# Tuning an antibody Fv against HRm

The target is the bacterial DNA-binding protein HRm: MNKQDVIRELAPKLNVNQDEARVILNKVLEVLANSLTELDEDERLKLVGFANFQKIRRKGRLGRNPKTGEEVEIPEKLIIKTTISENLVDSFNE

The starting Fv, numbered sequentially along each chain, is: VH: QVQLVQSGAEVKKPGASVKVSCKASGYTINNDLIVWVRQAPGQGLEWMGDLLGSLGRAFYSENFKGRVTMTRDTSTSTVYMELSSLRSEDTAVYYCARSGSGYQGLSHWGQGTLVTVSS VL: DIQMTQSPSSLSASVGDRVTITCQASQDLDNELSWYQQKPGKAPKLLIYYADSLEDGVPSRFSGSGSGQDYTLTISSLQPEDFATYYCLQTSISESTFGQGTKLEIK

Predicted starting complex, target first:
Amino acid sequence: MNKQDVIRELAPKLNVNQDEARVILNKVLEVLANSLTELDEDERLKLVGFANFQKIRRKGRLGRNPKTGEEVEIPEKLIIKTTISENLVDSFNE
Amino acid sequence: QVQLVQSGAEVKKPGASVKVSCKASGYTINNDLIVWVRQAPGQGLEWMGDLLGSLGRAFYSENFKGRVTMTRDTSTSTVYMELSSLRSEDTAVYYCARSGSGYQGLSHWGQGTLVTVSS
Amino acid sequence: DIQMTQSPSSLSASVGDRVTITCQASQDLDNELSWYQQKPGKAPKLLIYYADSLEDGVPSRFSGSGSGQDYTLTISSLQPEDFATYYCLQTSISESTFGQGTKLEIK
């Protein structure tokens, strides 16, 4: 399942053609991406009934190059931790 | 049959505004994406913005944001593109285009409107 | 923004030749790319949508292929009426972008 499959389902629910649905979906995704970019460390974007997005710092660690066996540094960085809402998880475990 | 008929050629001075109309016949403009595209002489195609026919909302190219407005009049099945603060580099053919039913890309195009900006 | 690079910028070919035109995007388009033909003094005409779907009324000698960042328009046997400029359009993100165009001249 991909973005086009979502657009195909979205269009009739909005009563628009797929090109309009694509533009609407792209704008929604743009807003969400910008919102995630603007989060401070540990700050959350919560979409009730869907998901929680939290900006967290992934710790730096030592890893191993699988080809050479050499030890390498994997630096810490900011990432987004995504947790699906409990109600949504419950809906596909009934 | 869907047809898009645009308003006639215009000559404008720098600093003026132009409003190009695009009249749809054979359908109502309530479910389709309308796209405005321009082409300067000897140049390629440039996307200007999208108008959601269903909502009357527009999203503009950053290159034109602040100078372009796209609107609709559902009672006359007409869409409009207005470009303000004209410069000589705005001399171009301006096209409106629409998607067809389904996910089909820009299947119908107006005939184009030449806008000439000269001092 | 997504950068679109068409290749070649121009080409000459003979009637009957197989012609390919490519578009390369700076990021994955997920097949949200369409192809247009434009003859001098005319509005563009849609050929291919969603990377590989042929628009109704377009001759079957035109085909689209590709995925990800790389897309191709092919004319399997060039006809005299195919003299035109060809453009790709990406609609994968809100800021849509045309390729710069490919001018096809018939020898």

Every structure here, and every rise, fall or lack of change in affinity, is computed rather than measured.

## Contacts along the target's helix

What happens with heavy-chain S54T and light-chain Y50E/S94R? Heavy-chain Ser54 hydrogen-bonds to target Glu20, while light-chain Tyr50 rests against target Gln4 and light-chain Ser94 bonds to target Glu30. Predicted affinity is much lower, and no reliable binding pose emerges. Arginine might seem a natural partner for glutamate, but with these swaps made together, its own effect is hidden.

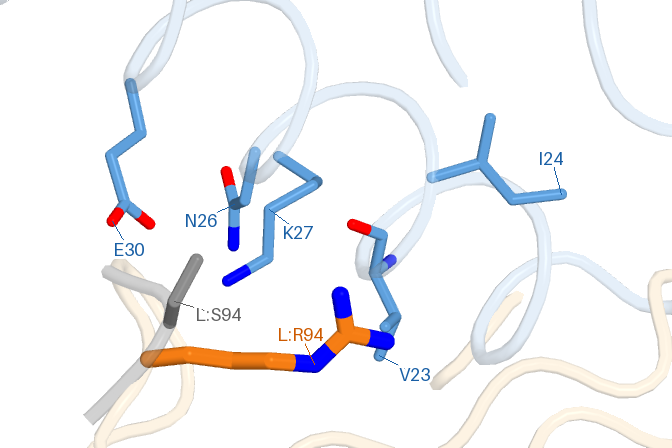
Light-chain S94R, overlaid on the parent pose near target Asn26, Lys27 and Glu30, with the old side chain gray, the new one orange and target residues blue. In every panel, a dashed line is a polar contact in that particular model; only those that persist from model to model count as bonds in the text.

How about heavy-chain S54Y/S99H with light-chain Y50Q? The Glu20 and Gln4 contacts are again involved, along with heavy-chain Ser99, which hydrogen-bonds to target Asn17 and Asp19. The mutant has far lower predicted affinity and no dependable pose. Rings may fit poorly where serines made close polar contacts.

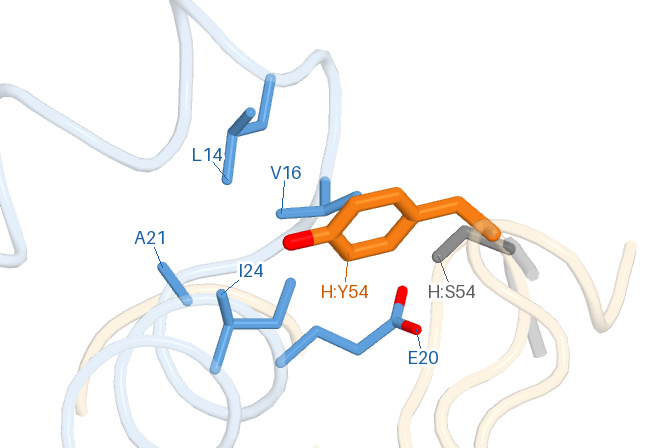
Heavy-chain S54Y, overlaid on the parent pose near target Val16, Glu20 and Ile24.

What do heavy-chain N31R/S101D and light-chain I93S do? Heavy-chain Asn31 bonds backbone to backbone with target Asn17, heavy-chain Ser101 has no steady contact, and light-chain Ile93 grazes target Asn26. Predicted affinity is higher, so this becomes the parent sequence. Arg31 keeps a backbone bond to Asn17, Ser93 remains peripheral, and Asp101 bonds to the backbone of target Gln18. That added anchor plausibly helps, although it is not tested alone.

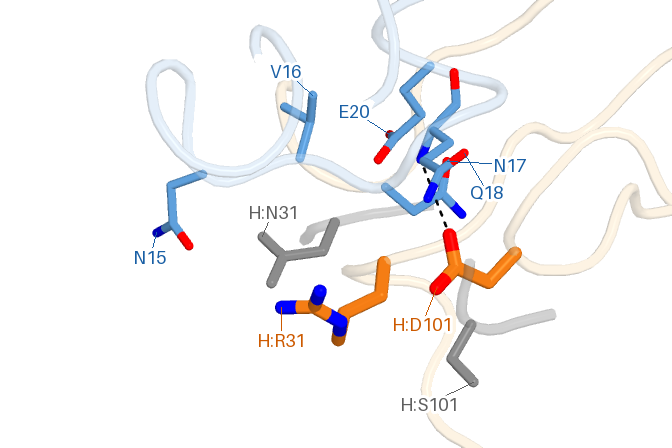
Heavy-chain N31R/S101D beside target Asn15, Asn17 and Gln18.

What follows from heavy-chain L33T/S54G and light-chain S94N? Heavy-chain Leu33 lies against target Asp19 and Val23, and heavy-chain Ser54 contacts target Val16 and Glu20. Light-chain Ser94 bonds to target Glu30 and the Asn26 backbone. Predicted affinity is much lower, with no trustworthy pose. Threonine offers less nonpolar surface than leucine and glycine has no hydroxyl, so lost packing and bonding may both matter.

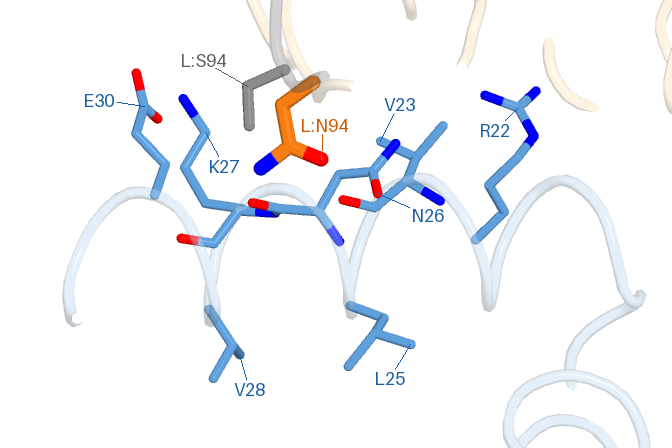
Light-chain S94N, overlaid on the parent pose near target Asn26, Lys27 and Glu30.

## The Val23 patch and the light-chain contacts

What does heavy-chain L52R do alone? Leu52 nestles against target Glu20, Val23 and Ile24. This single swap leaves predicted affinity far lower and the pose unresolved. Although Glu20 offers an opposite charge, the patch is largely hydrophobic and probably cannot accommodate a long, charged side chain.

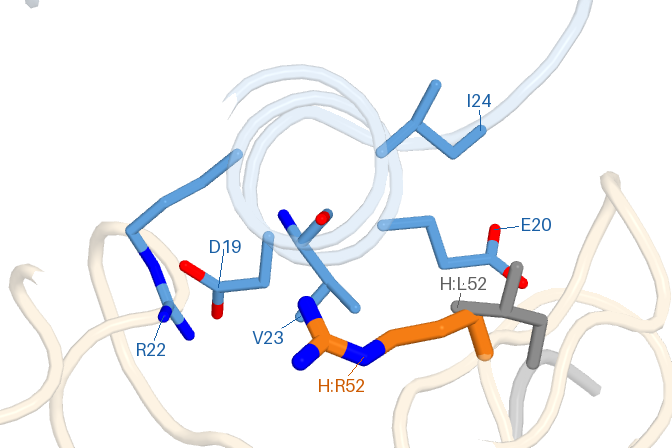
Heavy-chain L52R, overlaid on the parent pose near target Glu20, Val23 and Ile24.

And heavy-chain L52Y with light-chain E32D/S92R? Besides Leu52 on that patch, this changes light-chain Glu32, which forms a salt bridge with target Lys3, and light-chain Ser92, whose backbone bonds to the same lysine. Again predicted affinity is much lower, without a credible pose. Tyrosine may be too bulky, aspartate has less reach, and arginine brings positive charge toward Lys3; any could contribute.

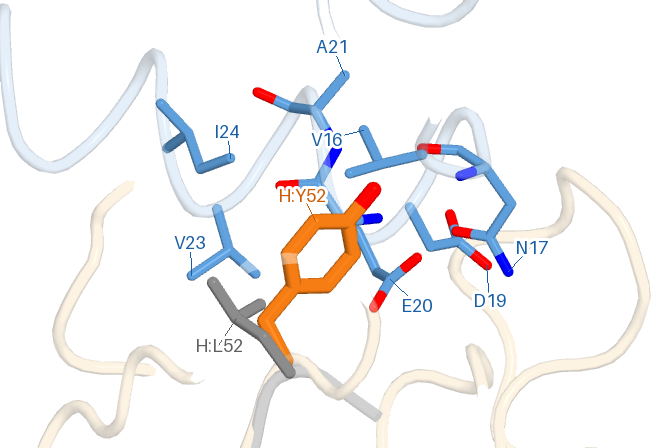
Heavy-chain L52Y, overlaid on the parent pose near target Glu20, Val23 and Ile24.

Where do heavy-chain D32Q and light-chain Y50L/T91S lead? Heavy-chain Asp32 brushes target Asn17 and Glu20. Light-chain Tyr50 touches and hydrogen-bonds to target Gln4, and light-chain Thr91 leans on target Arg22, its backbone bonding to Arg22 and Asn26. Predicted affinity is about unchanged, and the parent sequence stays. Gln32 is still marginal, Leu50 retains packing without the bond, and Ser91 preserves threonine's contacts. Gains elsewhere, including a bond from heavy-chain Arg31 to target Asn15, may offset the loss.

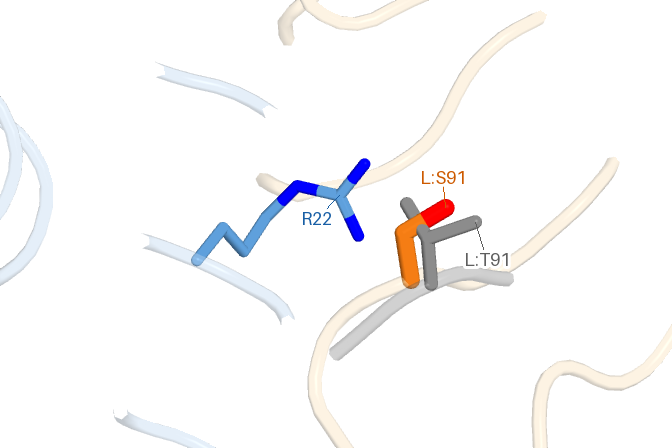
Light-chain T91S beside target Arg22.

## The heavy-chain loops around Asp19

What comes of heavy-chain L33R/S99D/D101E? Leu33 covers target Asp19 and Val23, Ser99 bonds to Asp19, and Asp101 holds the target's Gln18 backbone. No convincing pose forms, and predicted affinity is far lower. Asp99 would place negative charge next to Asp19, while Arg33 would bring charge onto Val23, both plausible penalties.

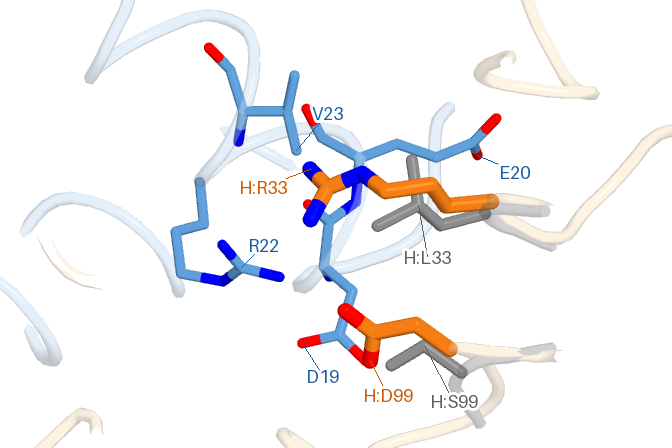
Heavy-chain L33R/S99D, overlaid on the parent pose near target Asp19 and Val23.

How do heavy-chain Y103I/Q104A and light-chain S92A fare? Heavy-chain Tyr103 lies against target Gln4, Ile7 and Arg22, heavy-chain Gln104 skims target Asp19, and light-chain Ser92 bonds through its backbone to target Lys3. The mutant has higher predicted affinity and becomes the parent sequence. Ile103 merely grazes Asp19, and light-chain Tyr50 loses its bond to Gln4. However, the backbones of heavy-chain Ala104 and Gly102 now bond to Asp19, Ala104 meets Arg22, and Ala92 keeps the Lys3 bond. Smaller side chains may let CDR-H3 settle around the aspartate.

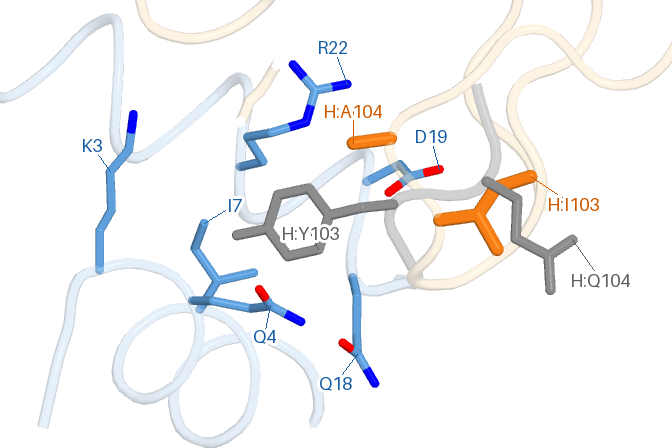
Heavy-chain Y103I/Q104A with target Gln4, Ile7, Asp19 and Arg22.

What about heavy-chain L33H/S99R/G102P? All these positions meet target Asp19: Leu33 by packing, Ser99 by hydrogen bonding and packing, and Gly102 through its backbone. Predicted affinity is much lower, and the pose cannot be placed reliably. Proline has no backbone NH to donate, and histidine and arginine may crowd the site.

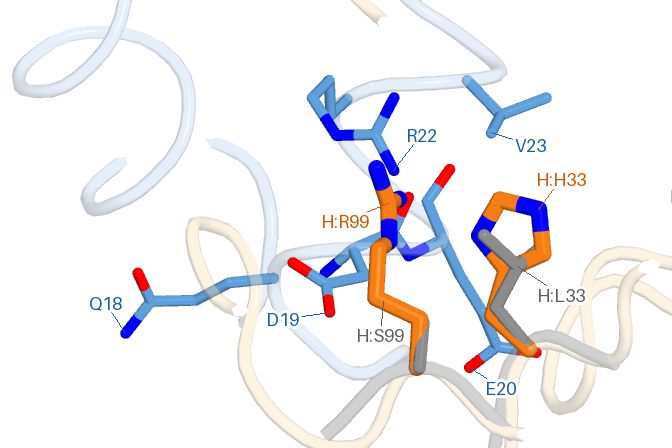
Heavy-chain L33H/S99R, overlaid on the parent pose near target Asp19, Arg22 and Val23.

## CDR-H2 beside Glu20

What is the effect of heavy-chain R31N/D50M/G53H? The backbones of Arg31 and Gly53 bond to target Asn17 and Glu20 respectively, and Asp50 touches target Val23. Predicted affinity is lower. The new residues keep those contacts, but heavy-chain Asp32 loses a bond to Asn17, and light-chain Glu32 and Ala92 shift contacts from target Lys3 toward Arg22 and Asn26. The binder may sit differently, though the contacts single out no cause.

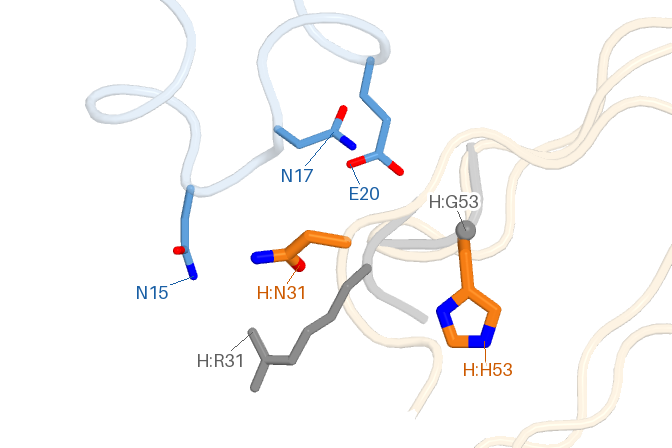
Heavy-chain R31N/G53H beside target Asn15, Asn17 and Glu20.

What if heavy-chain G53T is made alone? Gly53 contributes only its backbone bond to target Glu20. With threonine, predicted affinity is higher, giving a new parent sequence. The bond persists, and heavy-chain Arg31 gains a bond to target Asn15 and packing against Val16, while heavy-chain Asp32 releases Asn17. Threonine adds no contact itself, so it may act indirectly by restraining the loop.

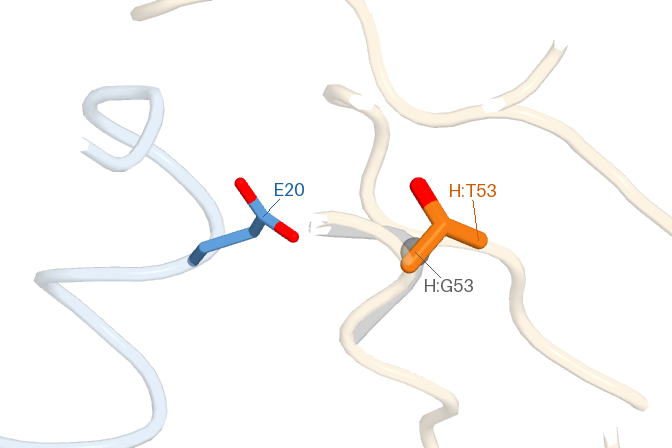
Heavy-chain G53T beside target Glu20.

How does heavy-chain L52V compare? Leu52 still spans target Glu20, Val23 and Ile24. Predicted affinity is essentially the same, and the swap is not kept. Valine reaches only Glu20, which suggests that avoiding bulk or charge here matters more than covering the whole patch.

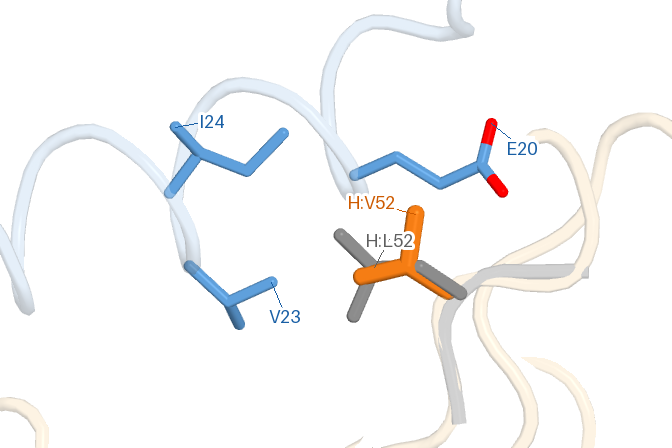
Heavy-chain L52V with target Glu20, Val23 and Ile24.

And heavy-chain L52V/R57L together with light-chain S93F? Leu52 covers that patch, heavy-chain Arg57 has no lasting contact, and light-chain Ser93 only brushes target Asn26. This combination shows higher predicted affinity and becomes the parent sequence. Val52 touches target Glu20 and Ile24, and heavy-chain Phe59 also reaches Ile24. Light-chain Ser94 trades its Glu30 bond for one to the target's Lys27 backbone, and heavy-chain Asp50 leaves Val23. Since L52V alone was neutral, the other swaps probably matter, yet neither gains a contact that explains how.

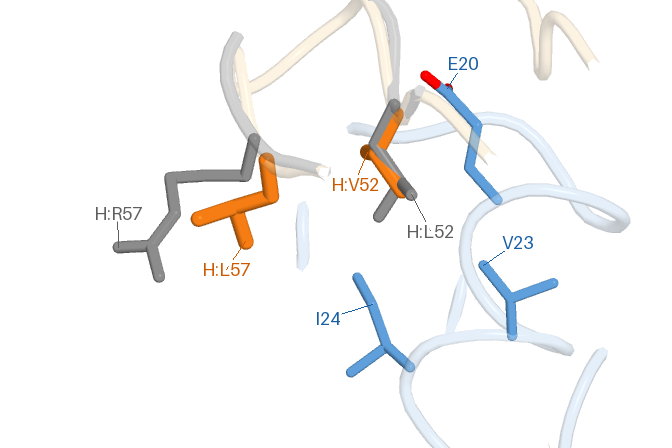
Heavy-chain L52V/R57L with target Glu20, Val23 and Ile24.

## The serines facing Glu20, Glu30 and Asp19

What do heavy-chain D32P/S54D and light-chain S94P bring? Heavy-chain Asp32 grazes target Asn17 and Glu20, and heavy-chain Ser54 bonds to Glu20. Light-chain Ser94 bonds to the target backbone at Asn26 and Lys27. Predicted affinity is far lower. Pro32 stays marginal, Pro94 packs without bonding, and heavy-chain Arg31 loses target Asn15 and Val16. Asp54 replaces serine's side-chain bond with a negative charge close to Glu20, a likely source of repulsion.

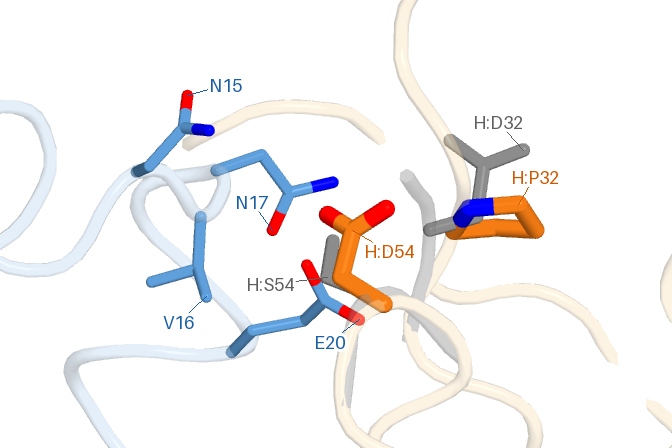
Heavy-chain D32P/S54D beside target Val16, Asn17 and Glu20.

How does light-chain S94P behave with heavy-chain S99G/G102E? Ser94 holds the target's Asn26 and Lys27 backbone, while Ser99 and Gly102 bond to target Asp19. The result is lower predicted affinity. Pro94 again only packs, Gly99 hardly reaches Asp19, and Glu102 has no stable contact. Heavy-chain Asp101 also releases target Asn17 and Gln18, suggesting that the CDR-H3 grip loosens.

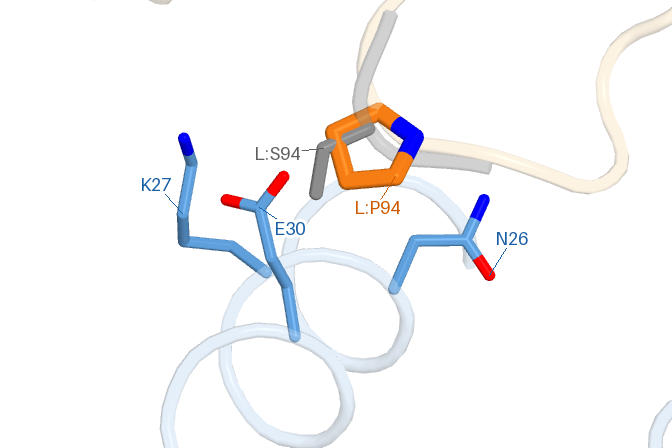
Light-chain S94P with target Asn26, Lys27 and Glu30.

What happens with heavy-chain L33P/S99L/G102L? Leu33 rests on target Asp19, Glu20 and Val23, and Ser99 and Gly102 bond to Asp19. Predicted affinity is much lower. Pro33 keeps the same neighbors, but Leu99 merely packs against Asp19 and Leu102 against target Gln18. Heavy-chain Arg31 loses target Asn15 and Val16. Depriving Asp19 of hydrogen-bond partners probably outweighs the contacts gained elsewhere, such as extra packing on Val23.

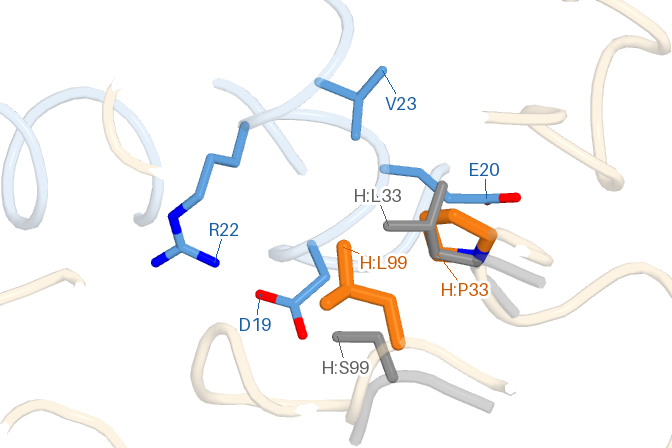
Heavy-chain L33P/S99L beside target Asp19, Glu20 and Val23.

## What HRm asks of a binder

The best design carries heavy-chain N31R/L52V/G53T/R57L/S101D/Y103I/Q104A and light-chain S92A/I93F relative to the start. Its predicted affinity is far higher than the starting design's, and its modelled interface is moderately confident.

Its sequence is: VH: QVQLVQSGAEVKKPGASVKVSCKASGYTINRDLIVWVRQAPGQGLEWMGDLVTSLGLAFYSENFKGRVTMTRDTSTSTVYMELSSLRSEDTAVYYCARSGDGIAGLSHWGQGTLVTVSS VL: DIQMTQSPSSLSASVGDRVTITCQASQDLDNELSWYQQKPGKAPKLLIYYADSLEDGVPSRFSGSGSGQDYTLTISSLQPEDFATYYCLQTAFSESTFGQGTKLEIK

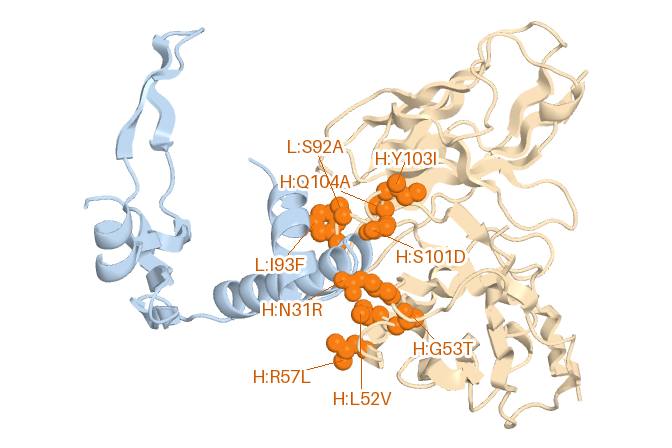
The final complex, with the target pale blue, the binder pale orange and side chains that differ from the start as orange spheres.

The predictions favor small hydrogen-bonding partners around target Asp19 and Glu20. Heavy-chain Ser99 and the backbones of Gly102 and Ala104 serve Asp19, while Ser54 and the Thr53 backbone serve Glu20. Target Val23 and Ile24 suit nonpolar cover from heavy-chain Leu33, Phe59 and a valine or leucine at 52. Heavy-chain Arg31 and Asp101 extend the contact across target Asn15 to Gln18.

On the light chain, the favored design pairs acidic Glu32 with target Lys3, uses the backbones at 91 and 92 to reach target Arg22, Asn26 and Lys3, and keeps Ser94 against the target's Asn26 and Lys27 backbone.

The predictions argue against a long charged residue at heavy-chain 52 and, less directly, against acids or bulky groups in place of the serines facing Asp19 and Glu20. Every mutant altering heavy-chain Leu33, Ser54, Ser99 or Gly102, or light-chain Ser94, has lower predicted affinity. Those swaps always come with others, so these residues look worth keeping even though their separate contributions remain uncertain.